The target is CiaR, the response regulator of a two-component system in Lactobacillales, and the sequence used may cover only one of its domains. The site lies toward the N-terminal end of that sequence, on a set of short strands and the loops around them.

Target sequence: MRIQALLKRSGKLNDNSITYGDIQVNLATNSTLVDGQEVELLGKEFDLLVYFLQNQNVILPKTQIFDRLWGFDSDTTVSVVEVYISKIRKKLKETKFTSNLQTIRSVGYILKDVD

Starting antibody Fv: VH: EVQLQESGPSLVKPSQTLSLTCSVTGDSNKKKVMSWIRKFPGNKLEYMGYILSKGVKLYHPSLKSRISITRDTSKNQYYLQLNSVTTEDTATYYCASGLSRVWGAGTTVTVSS VL: DIVLTQSPATLSVTPGDSVSLSCRASQSVSSQLHWYQQKSHESPRLLIKYASKLLSGIPSRFSGSGSGTDFTLSINSVETEDFGMYFCQQASINSITFGGGTKLEIK

Predicted structure:
């Protein structure tokens, strides 16, 4: 049996902000900056980014992501998670978020910390 | 190539409002974060605050009661107002884009009676 | 607030010398540390972003290193155009602070 060390690390929380490489997120304004330039993330895209930034180095199963962001009031299925992962990867291309976000086939995703 | 130029009075009396304009030329990208930074005598730098493309502002906590950062997108201009100035507000004021990636030329403001 | 302490305050050197400028943060800033140069009568210019990423157009004699709390700007073989002030800056969204600067001057 493989022993998996579960390390939950939050991003750098400073009042209302999280930093990850050249990404700066402000929770009070729902804003995302990449190297000082604004990137427009729509509702669930922003929520998904924040969820990963708050749960670095933790495998997040697709069902868990779905329940957190869409939950019981949704007309859609777990596959929407893959759609939104693709959307944020495209908007955050060339960042450490996209290079460090790993797909765990048939399970979900893990965002490695910057270091 | 983006260029930033500050303008406004070089002398302001204590208790008055300091008003500065930042004019941006050479780039009309409305998604840039624009900020104000000042350098005091003795070379100390202070980040004053910034404005997002949709008008949301974030200010240094020590200035929050006195500062206002605004913009006019049609003129591609950004404004700083600092109320109730004292001699301690004497500084060179810079506007900057991309938080602090590119700086304007700076304008020196003296607060004196 | 995160305090950035730069040392030395003044560094007097002869062109051709290699130098290291220190910036120490009061708490970890990971790699969110940037270096600026300000020559006399000029505005600050970004040299290095994210501790070690040299901006395009900046001479390769400049380099940066460090992570967490201890950061170094190195200039290999100082040239006469390099004299001036050097500032470090940490950049979290709600707290952006600068170091007190190091003056690089001719001996």
């Amino acid at each position: 049996m493989r022993i998996q060390a579960l390390l939950k690390r939050s991003g750098k929380l400073n009042d209302n902000s999280i930093t990850y490489g050249d990404i700066q997120v402000n929770l009070a304004t729902n804003s995302t900056l990449v190297d000082g330039q604004e990137v427009e993330l729509l509702g669930k895209e922003f929520d998904l980014l924040v969820y990963f930034l708050q749960n670095q180095n933790v495998i997040l199963p697709k069902t868990q992501i779905f329940d957190r962001l869409w939950g019981f009031d949704s007309d859609t299925t777990v596959s929407v998670v893959e759609v939104y992962i693709s959307k944020i990867r495209k908007k955050l291309k060339e960042t450490k978020f996209t290079s460090n976000l790993q797909t765990i086939r048939s399970v979900g995703y893990i965002l490695k910390d910057v270091d | 190539e983006v260029q930033l130029q500050e303008s406004g009075p070089s002398l302001v009396k204590p208790s008055q409002t300091l008003s500065l304009t930042c004019s941006v030329t050479g780039d009309s990208n409305k998604k840039k974060v624009m900020s104000w930074i000042r350098k005091f005598p003795g070379n100390k730098l202070e980040y004053m605050g910034y404005i997002l493309s949709k008008g949301v502002k974030l200010y240094h906590p020590s200035l929050k009661s006195r500062i206002s950062i605004t913009r006019d997108t049609s003129k591609n201009q950004y404004y700083l107002q600092l109320n109730s100035v004292t001699t301690e507000d004497t500084a060179t004021y810079y506007c900057a884009s991309g938080l602090s990636r590119v700086w304007g030329a700076g304008t020196t403001v003296t607060v004196s009676s | 607030d995160i305090v950035l302490t730069q040392s030395p305050a003044t560094l007097s050197v002869t062109p051709g010398d290699s130098v290291s400028l220190s910036c120490r943060a009061s708490q970890s800033v990971s790699s969110q540390l940037h270096w600026y140069q300000q020559k006399s009568h000029e505005s600050p210019r970004l040299l290095i972003k994210y501790a070690s990423k040299l901006l395009s157009g900046i001479p390769s004699r400049f380099s940066g290193s460090g992570s967490g709390t201890d950061f170094t700007l190195s200039i290999n073989s100082v040239e006469t155009e390099d004299f001036g002030m050097y500032f470090c800056q940490q950049a979290s969204i709600n707290s952006i602070t600068f170091g007190g600067g190091t003056k690089l001057e001719i001996k």

Residues are numbered sequentially along each chain, not by an antibody scheme. Binder residues are marked VH or VL, and unmarked residues belong to the target. All structures and binding outcomes here come from computed predictions, not measurements.

In the starting design, VH covers Thr29, Leu33 and the loop carrying Gly36, Glu38 and Glu40. VL lies across Ser17, Thr19, Asp22, Gln24 and Asn26, and both chains meet at Asp35. This design is the first running best.

Trial 1 puts valine in place of VH Leu52, which packs on Glu38, and arginine in place of VL Gln32, which rests on Thr19 and hydrogen-bonds to the Gly21 backbone. Following these edits, the binder is predicted to bind more weakly. No reliable pose emerges. Valine may fall short of Glu38, or arginine may be too long for its space, but the effects cannot be separated.

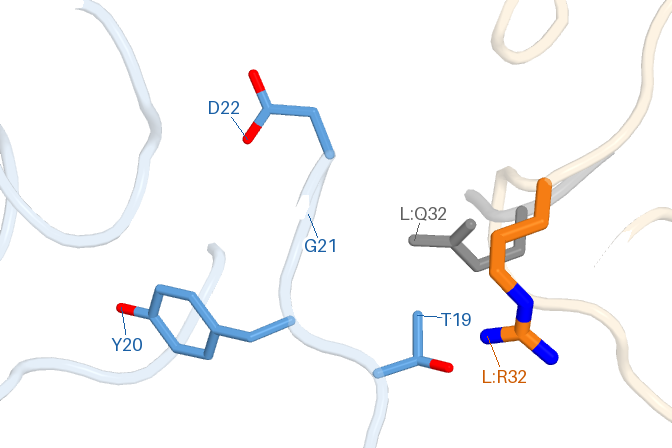
Arginine in place of VL Gln32 near Thr19, Gly21 and Asp22, with the old side chain gray, the new one orange and target residues blue. In every panel, a dashed line is a polar contact in that particular model; the description keeps to bonds found in a majority of the models.

Trial 2 puts asparagine in place of VH Leu58, which grazes Asn26, and leucine in place of VL Ser92, which lightly touches Asn14, Thr19 and Gln24. This pair of edits in the binding region is predicted to favor binding, and the variant becomes the running best. VH Asn58 remains marginal, while VL Leu92 packs on Asn14 and Thr19. The larger nonpolar side chain plausibly fills space that serine leaves open, although neither edit is tested alone.

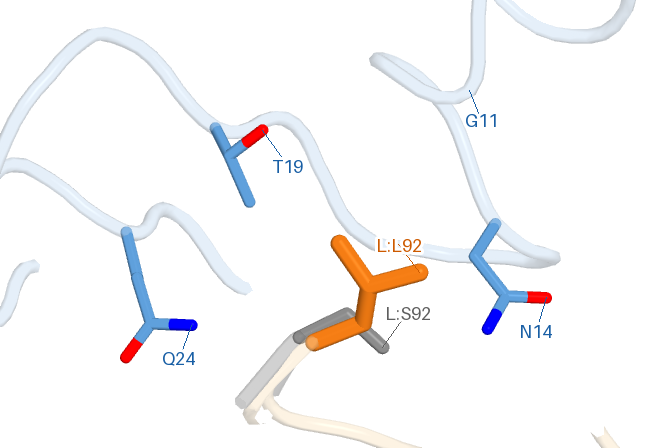
Leucine in place of VL Ser92, with Gly11, Asn14, Thr19 and Gln24.

Trial 3 puts lysine in place of VH Leu52, against Glu38, and histidine in place of VL Tyr50, which packs on Asp22 and hydrogen-bonds to Asp35. In predicted binding, these edits make the binder far inferior to the running best. The complex has no dependable pose. Lysine might seem a natural partner for Glu38, but the loss of leucine's packing, the smaller and more polar histidine ring, or both may outweigh any attraction.

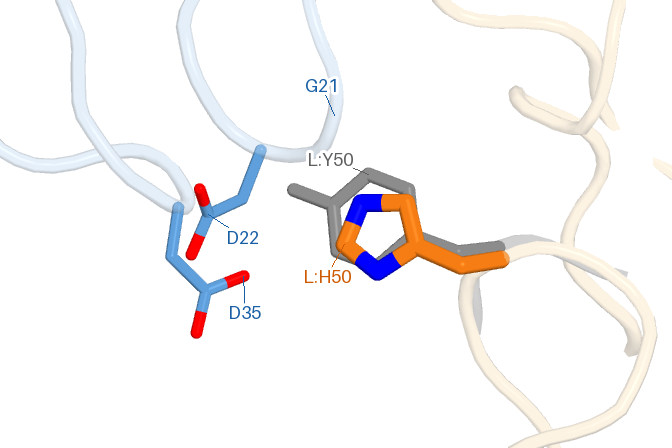
Histidine in place of VL Tyr50, laid onto the earlier design's pose, with Gly21, Asp22 and Asp35.

Trial 4 puts leucine in place of VH Lys32, which packs on Gln37. Swapped into the running best, this edit leaves predicted binding about the same and is not kept. Leucine makes no consistent target contact. The backbone hydrogen bonds from VH Lys31 to Glu38 and from VH Val33 to Gly36 also disappear, as does the packing of VH Val33 on Leu33. The contacts do not explain why these losses cost so little.

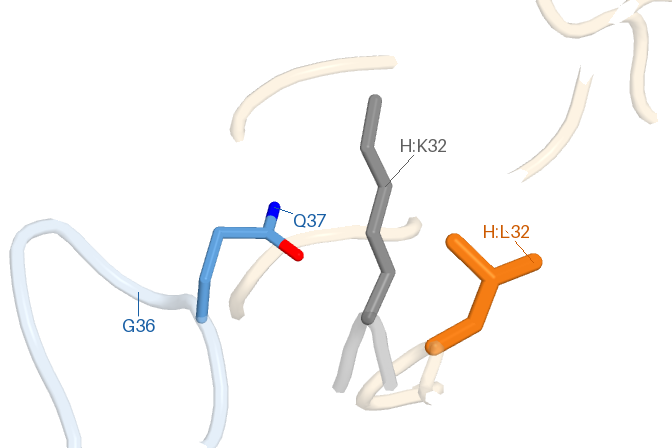
Leucine in place of VH Lys32, with Gly36 and Gln37.

Trial 5 puts lysine in place of VH Leu99, the CDR-H3 residue that packs on Leu33 and Gly36. With this edit, the binder is expected to rank far below the running best. Its placement on the target becomes uncertain. Leu33 and Gly36 offer no countercharge, so the likely problem is the cost of burying a charged amine against a nonpolar patch.

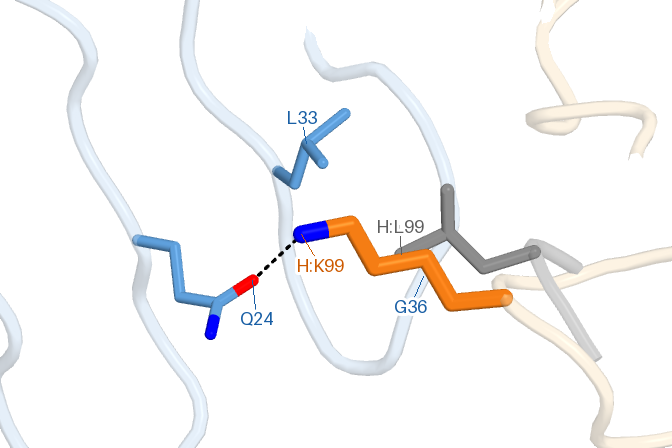
Lysine in place of VH Leu99, with Gln24, Leu33 and Gly36.

Trial 6 puts leucine in place of VH Asn29, which hydrogen-bonds to Gln37, and methionine in place of VH Leu99, over Leu33 and Gly36. Following these edits, the binder is predicted to bind about as strongly as before, and the running best stands. VH Leu29 has no stable contact, and VH Met99 only brushes the patch. Taken with the lysine result, this suggests that nonpolar character matters more here than exact shape, and that the bond to Gln37 is dispensable.

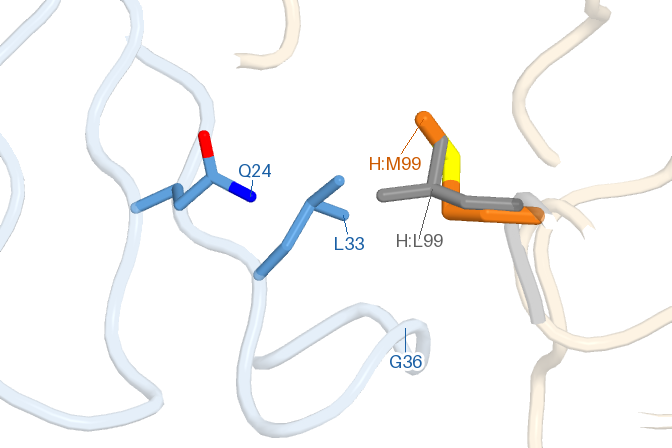
Methionine in place of VH Leu99, with Gln24, Leu33 and Gly36.

Trial 7 puts histidine in place of VL Ser30, which just reaches Ser10, and valine in place of VL Tyr50, the partner of Asp22 and Asp35. Together, these edits in the binding region are predicted to disfavor binding. VL His30 packs on Lys12, while VL Val50 loses Asp35 and scarcely meets Asp22. Valine probably lacks the reach and flat face of the ring, though the histidine could share responsibility.

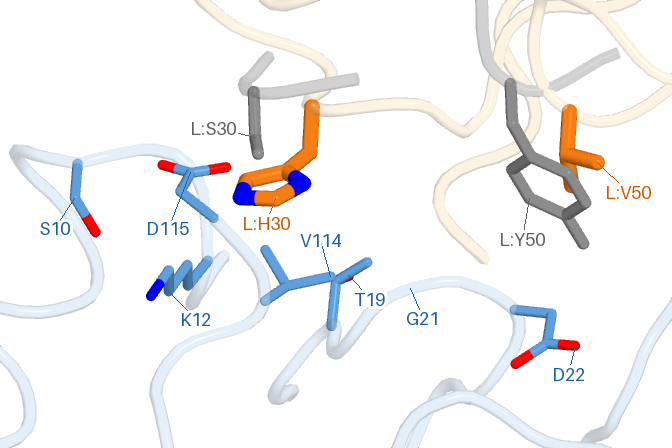
Valine in place of VL Tyr50 and histidine in place of VL Ser30, with Ser10, Lys12, Thr19, Gly21 and Asp22.

Trial 8 puts isoleucine in place of VH Val33, which packs on Leu33 and forms a backbone hydrogen bond with Gly36. In terms of predicted binding, the edit makes the binder inferior to the running best. Isoleucine still packs on Leu33, but the bond to Gly36 is lost, along with the backbone bond from VH Lys31 to Glu38 and the packing of VH Leu99 on Gly36. Since trial 4 loses the same backbone bonds at little cost, crowding by the added methyl group is the likelier cause.

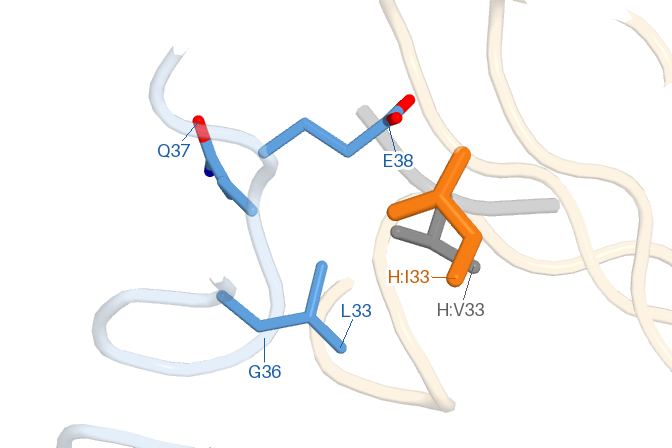
Isoleucine in place of VH Val33, with Leu33, Gly36, Gln37 and Glu38.

Trial 9 puts arginine in place of VH Gly98, which sits at the edge of contact with Gly36. Swapped into the running best, this edit greatly impairs predicted binding. No trustworthy pose results. There may be no room for a long, charged side chain so near the target loop, or CDR-H3 may need a backbone shape that glycine allows.

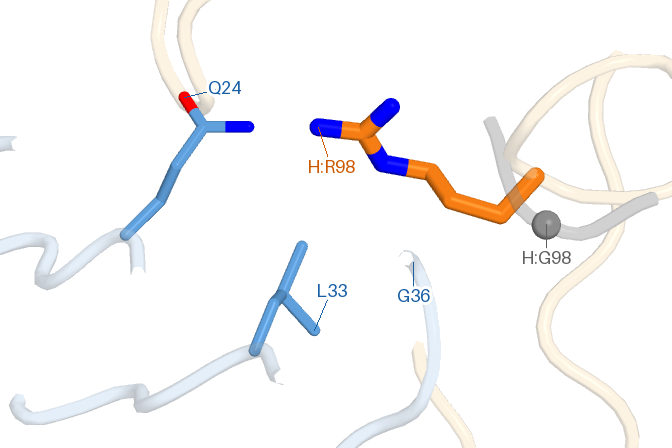
Arginine in place of VH Gly98, with Gln24, Leu33 and Gly36.

Trial 10 puts phenylalanine in place of VL Tyr50, removing the hydroxyl from a residue that packs on Asp22 and hydrogen-bonds to Asp35. With this edit, the binder is expected to rank alongside the running best, which is retained. The ring packs on both aspartates, and VL Gln32 and VL Lys49 gain packing on Gln24 and Asp35, respectively. The hydroxyl thus appears optional, perhaps because the added packing compensates for it.

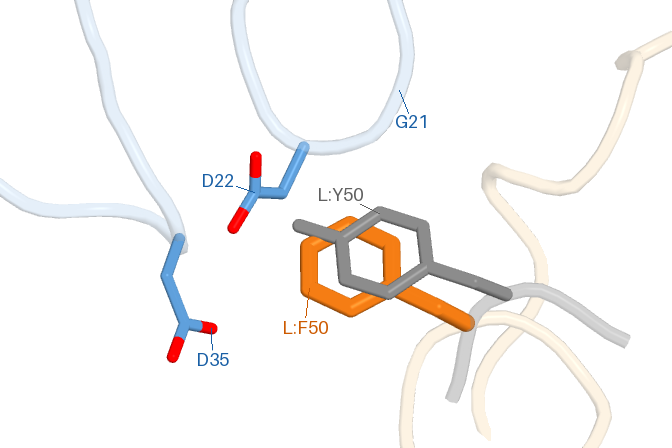
Phenylalanine in place of VL Tyr50, with Gly21, Asp22 and Asp35.

Trial 11 puts phenylalanine in place of VH Val56, which packs on Thr29, and tyrosine in place of VL Lys49, a framework residue salt-bridged to Asp35. Following these edits, the binder is predicted to bind far more weakly. It adopts a different pose, with VH Phe56 on Pro61 and VL Tyr49 on Phe72. Losing the charge pair, adding bulky rings, or both may make the original site unfavorable.

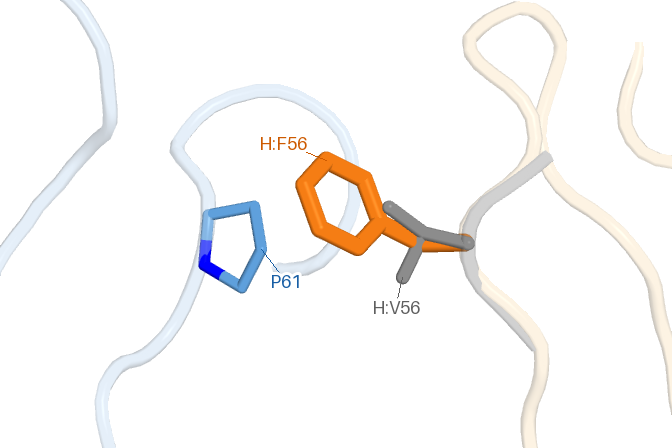
Phenylalanine in place of VH Val56 beside Pro61, with the old binder laid onto the new pose.

Trial 12 puts asparagine in place of VL Lys49, this time changing only that salt-bridge partner of Asp35. This edit in the binding region is predicted to disfavor binding. Asparagine, shorter and uncharged, hardly reaches Asp35. The salt bridge therefore seems to matter, and its loss may also account for part of the result in trial 11.

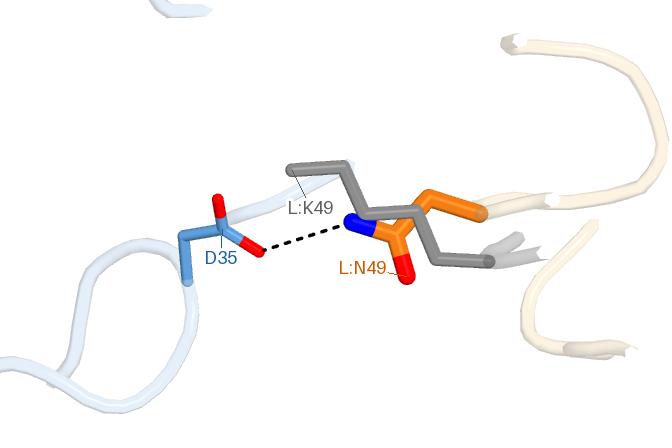
Asparagine in place of VL Lys49, with Asp35.

Trial 13 puts arginine in place of VH Lys31, whose backbone bonds to that of Glu38, and asparagine in place of VL Gln32, which contacts Thr19 and the Gly21 backbone. In predicted binding, the variant is on par with the running best and is not carried forward. VH Arg31 only skims Gln37, and VL Asn32 only skims Thr19 and Gln24. The hydrogen bonds to Glu38 and Gly21 vanish, as does that from VH Val33 to Gly36, so these bonds apparently contribute little.

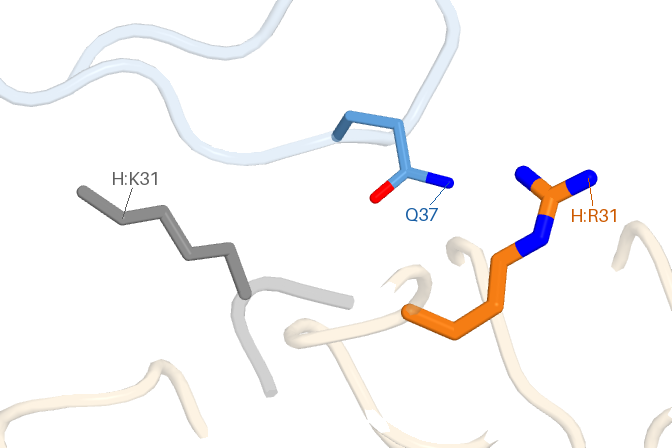
Arginine in place of VH Lys31 beside Gln37, with the old binder laid onto the new pose.

Trial 14 puts lysine in place of VH Arg101, which forms a salt bridge with Asp35. Swapped into the running best, this edit boosts predicted binding and is carried forward. Lysine keeps the salt bridge and also packs on Asp35, while VL Tyr50 gains packing on Asp35 and VH Val33 on Gly36. An amine is more compact than a guanidinium group, which probably lets both chains settle closer around this loop.

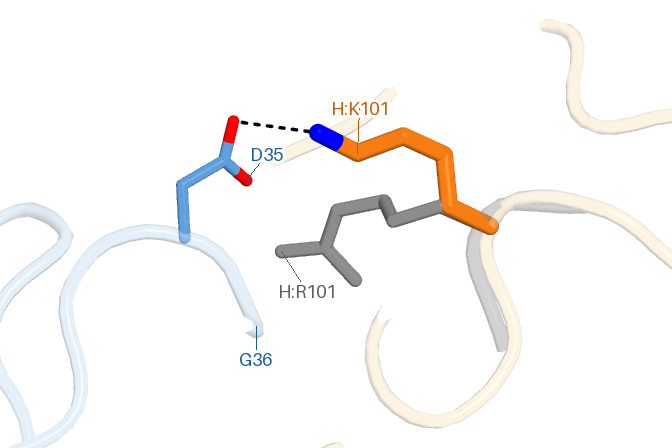
Lysine in place of VH Arg101, with Asp35 and Gly36.

Trial 15 puts isoleucine in place of VH Val56, against Thr29, and glycine in place of VL Ala91, which makes a backbone-mediated hydrogen bond to Gln24. With these edits, the binder is expected to rank above the running best, and it takes over that role. Both contacts persist, so they do not explain the gain. Isoleucine may cover Thr29 more fully, or glycine may relax CDR-L3, but neither can be credited alone.

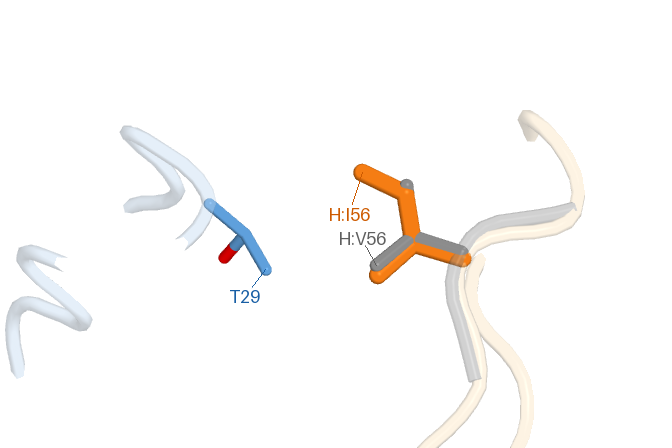
Isoleucine in place of VH Val56, with Thr29.

Trial 16 puts arginine in place of VH Lys31, which now packs on Gln37 as well as bonding to the Glu38 backbone. Following this edit, the binder is predicted to bind about as strongly as before, and the running best is unchanged. Arginine preserves both contacts, presumably because neither depends on which basic group ends the side chain.

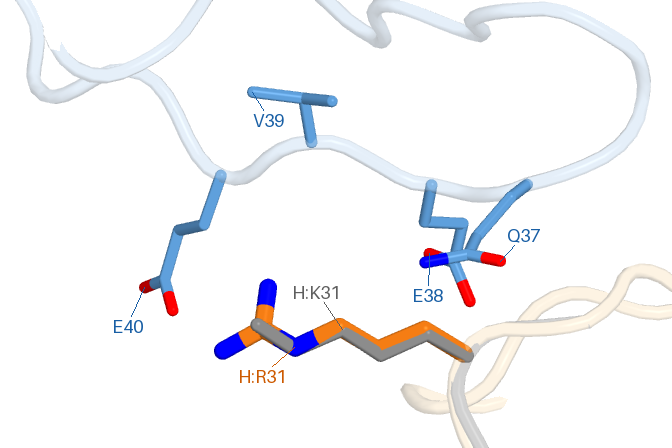
Arginine in place of VH Lys31, with Gln37, Glu38, Val39 and Glu40.

The best design overall is that of trial 15, which carries VH Ile56, Asn58 and Lys101 with VL Gly91 and Leu92. It is predicted to bind far better than the starting design, and its interface is modelled with confidence.

Final sequence: VH: EVQLQESGPSLVKPSQTLSLTCSVTGDSNKKKVMSWIRKFPGNKLEYMGYILSKGIKNYHPSLKSRISITRDTSKNQYYLQLNSVTTEDTATYYCASGLSKVWGAGTTVTVSS VL: DIVLTQSPATLSVTPGDSVSLSCRASQSVSSQLHWYQQKSHESPRLLIKYASKLLSGIPSRFSGSGSGTDFTLSINSVETEDFGMYFCQQGLINSITFGGGTKLEIK

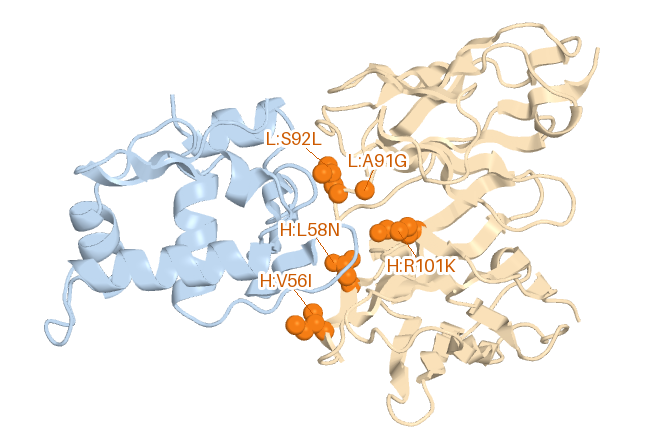
The whole final complex, with the target pale blue, the binder pale orange and side chains that differ from the start as orange spheres.

The predictions favor a binder that surrounds Asp35 with lysines at VH 101 and VL 49, and places a tyrosine or phenylalanine ring at VL 50 against Asp22 and Asp35. Over Leu33 and Gly36, they favor valine at VH 33, glycine at VH 98 and a nonpolar leucine or methionine at VH 99. Evidence from paired edits is less direct, but supports leucine at VL 92 against Asn14, isoleucine at VH 56 against Thr29, glycine at VL 91 beside Gln24, and keeping VH Leu52 on Glu38. VL Ile93 and Asn94 also hold the strands around Gln24 and Asn26, though neither is varied. VH 29, 31 and 32 appear tolerant of the changes tried.

The predictions argue against added charge or bulk over Leu33 and Gly36, against removing the charge at VL 49, and, less certainly, against shrinking the ring at VL 50. Although the site is acidic, no edit that introduces a new positive charge improves predicted binding. The favored designs keep the existing charge pairs at Asp35 and refine the fit around them.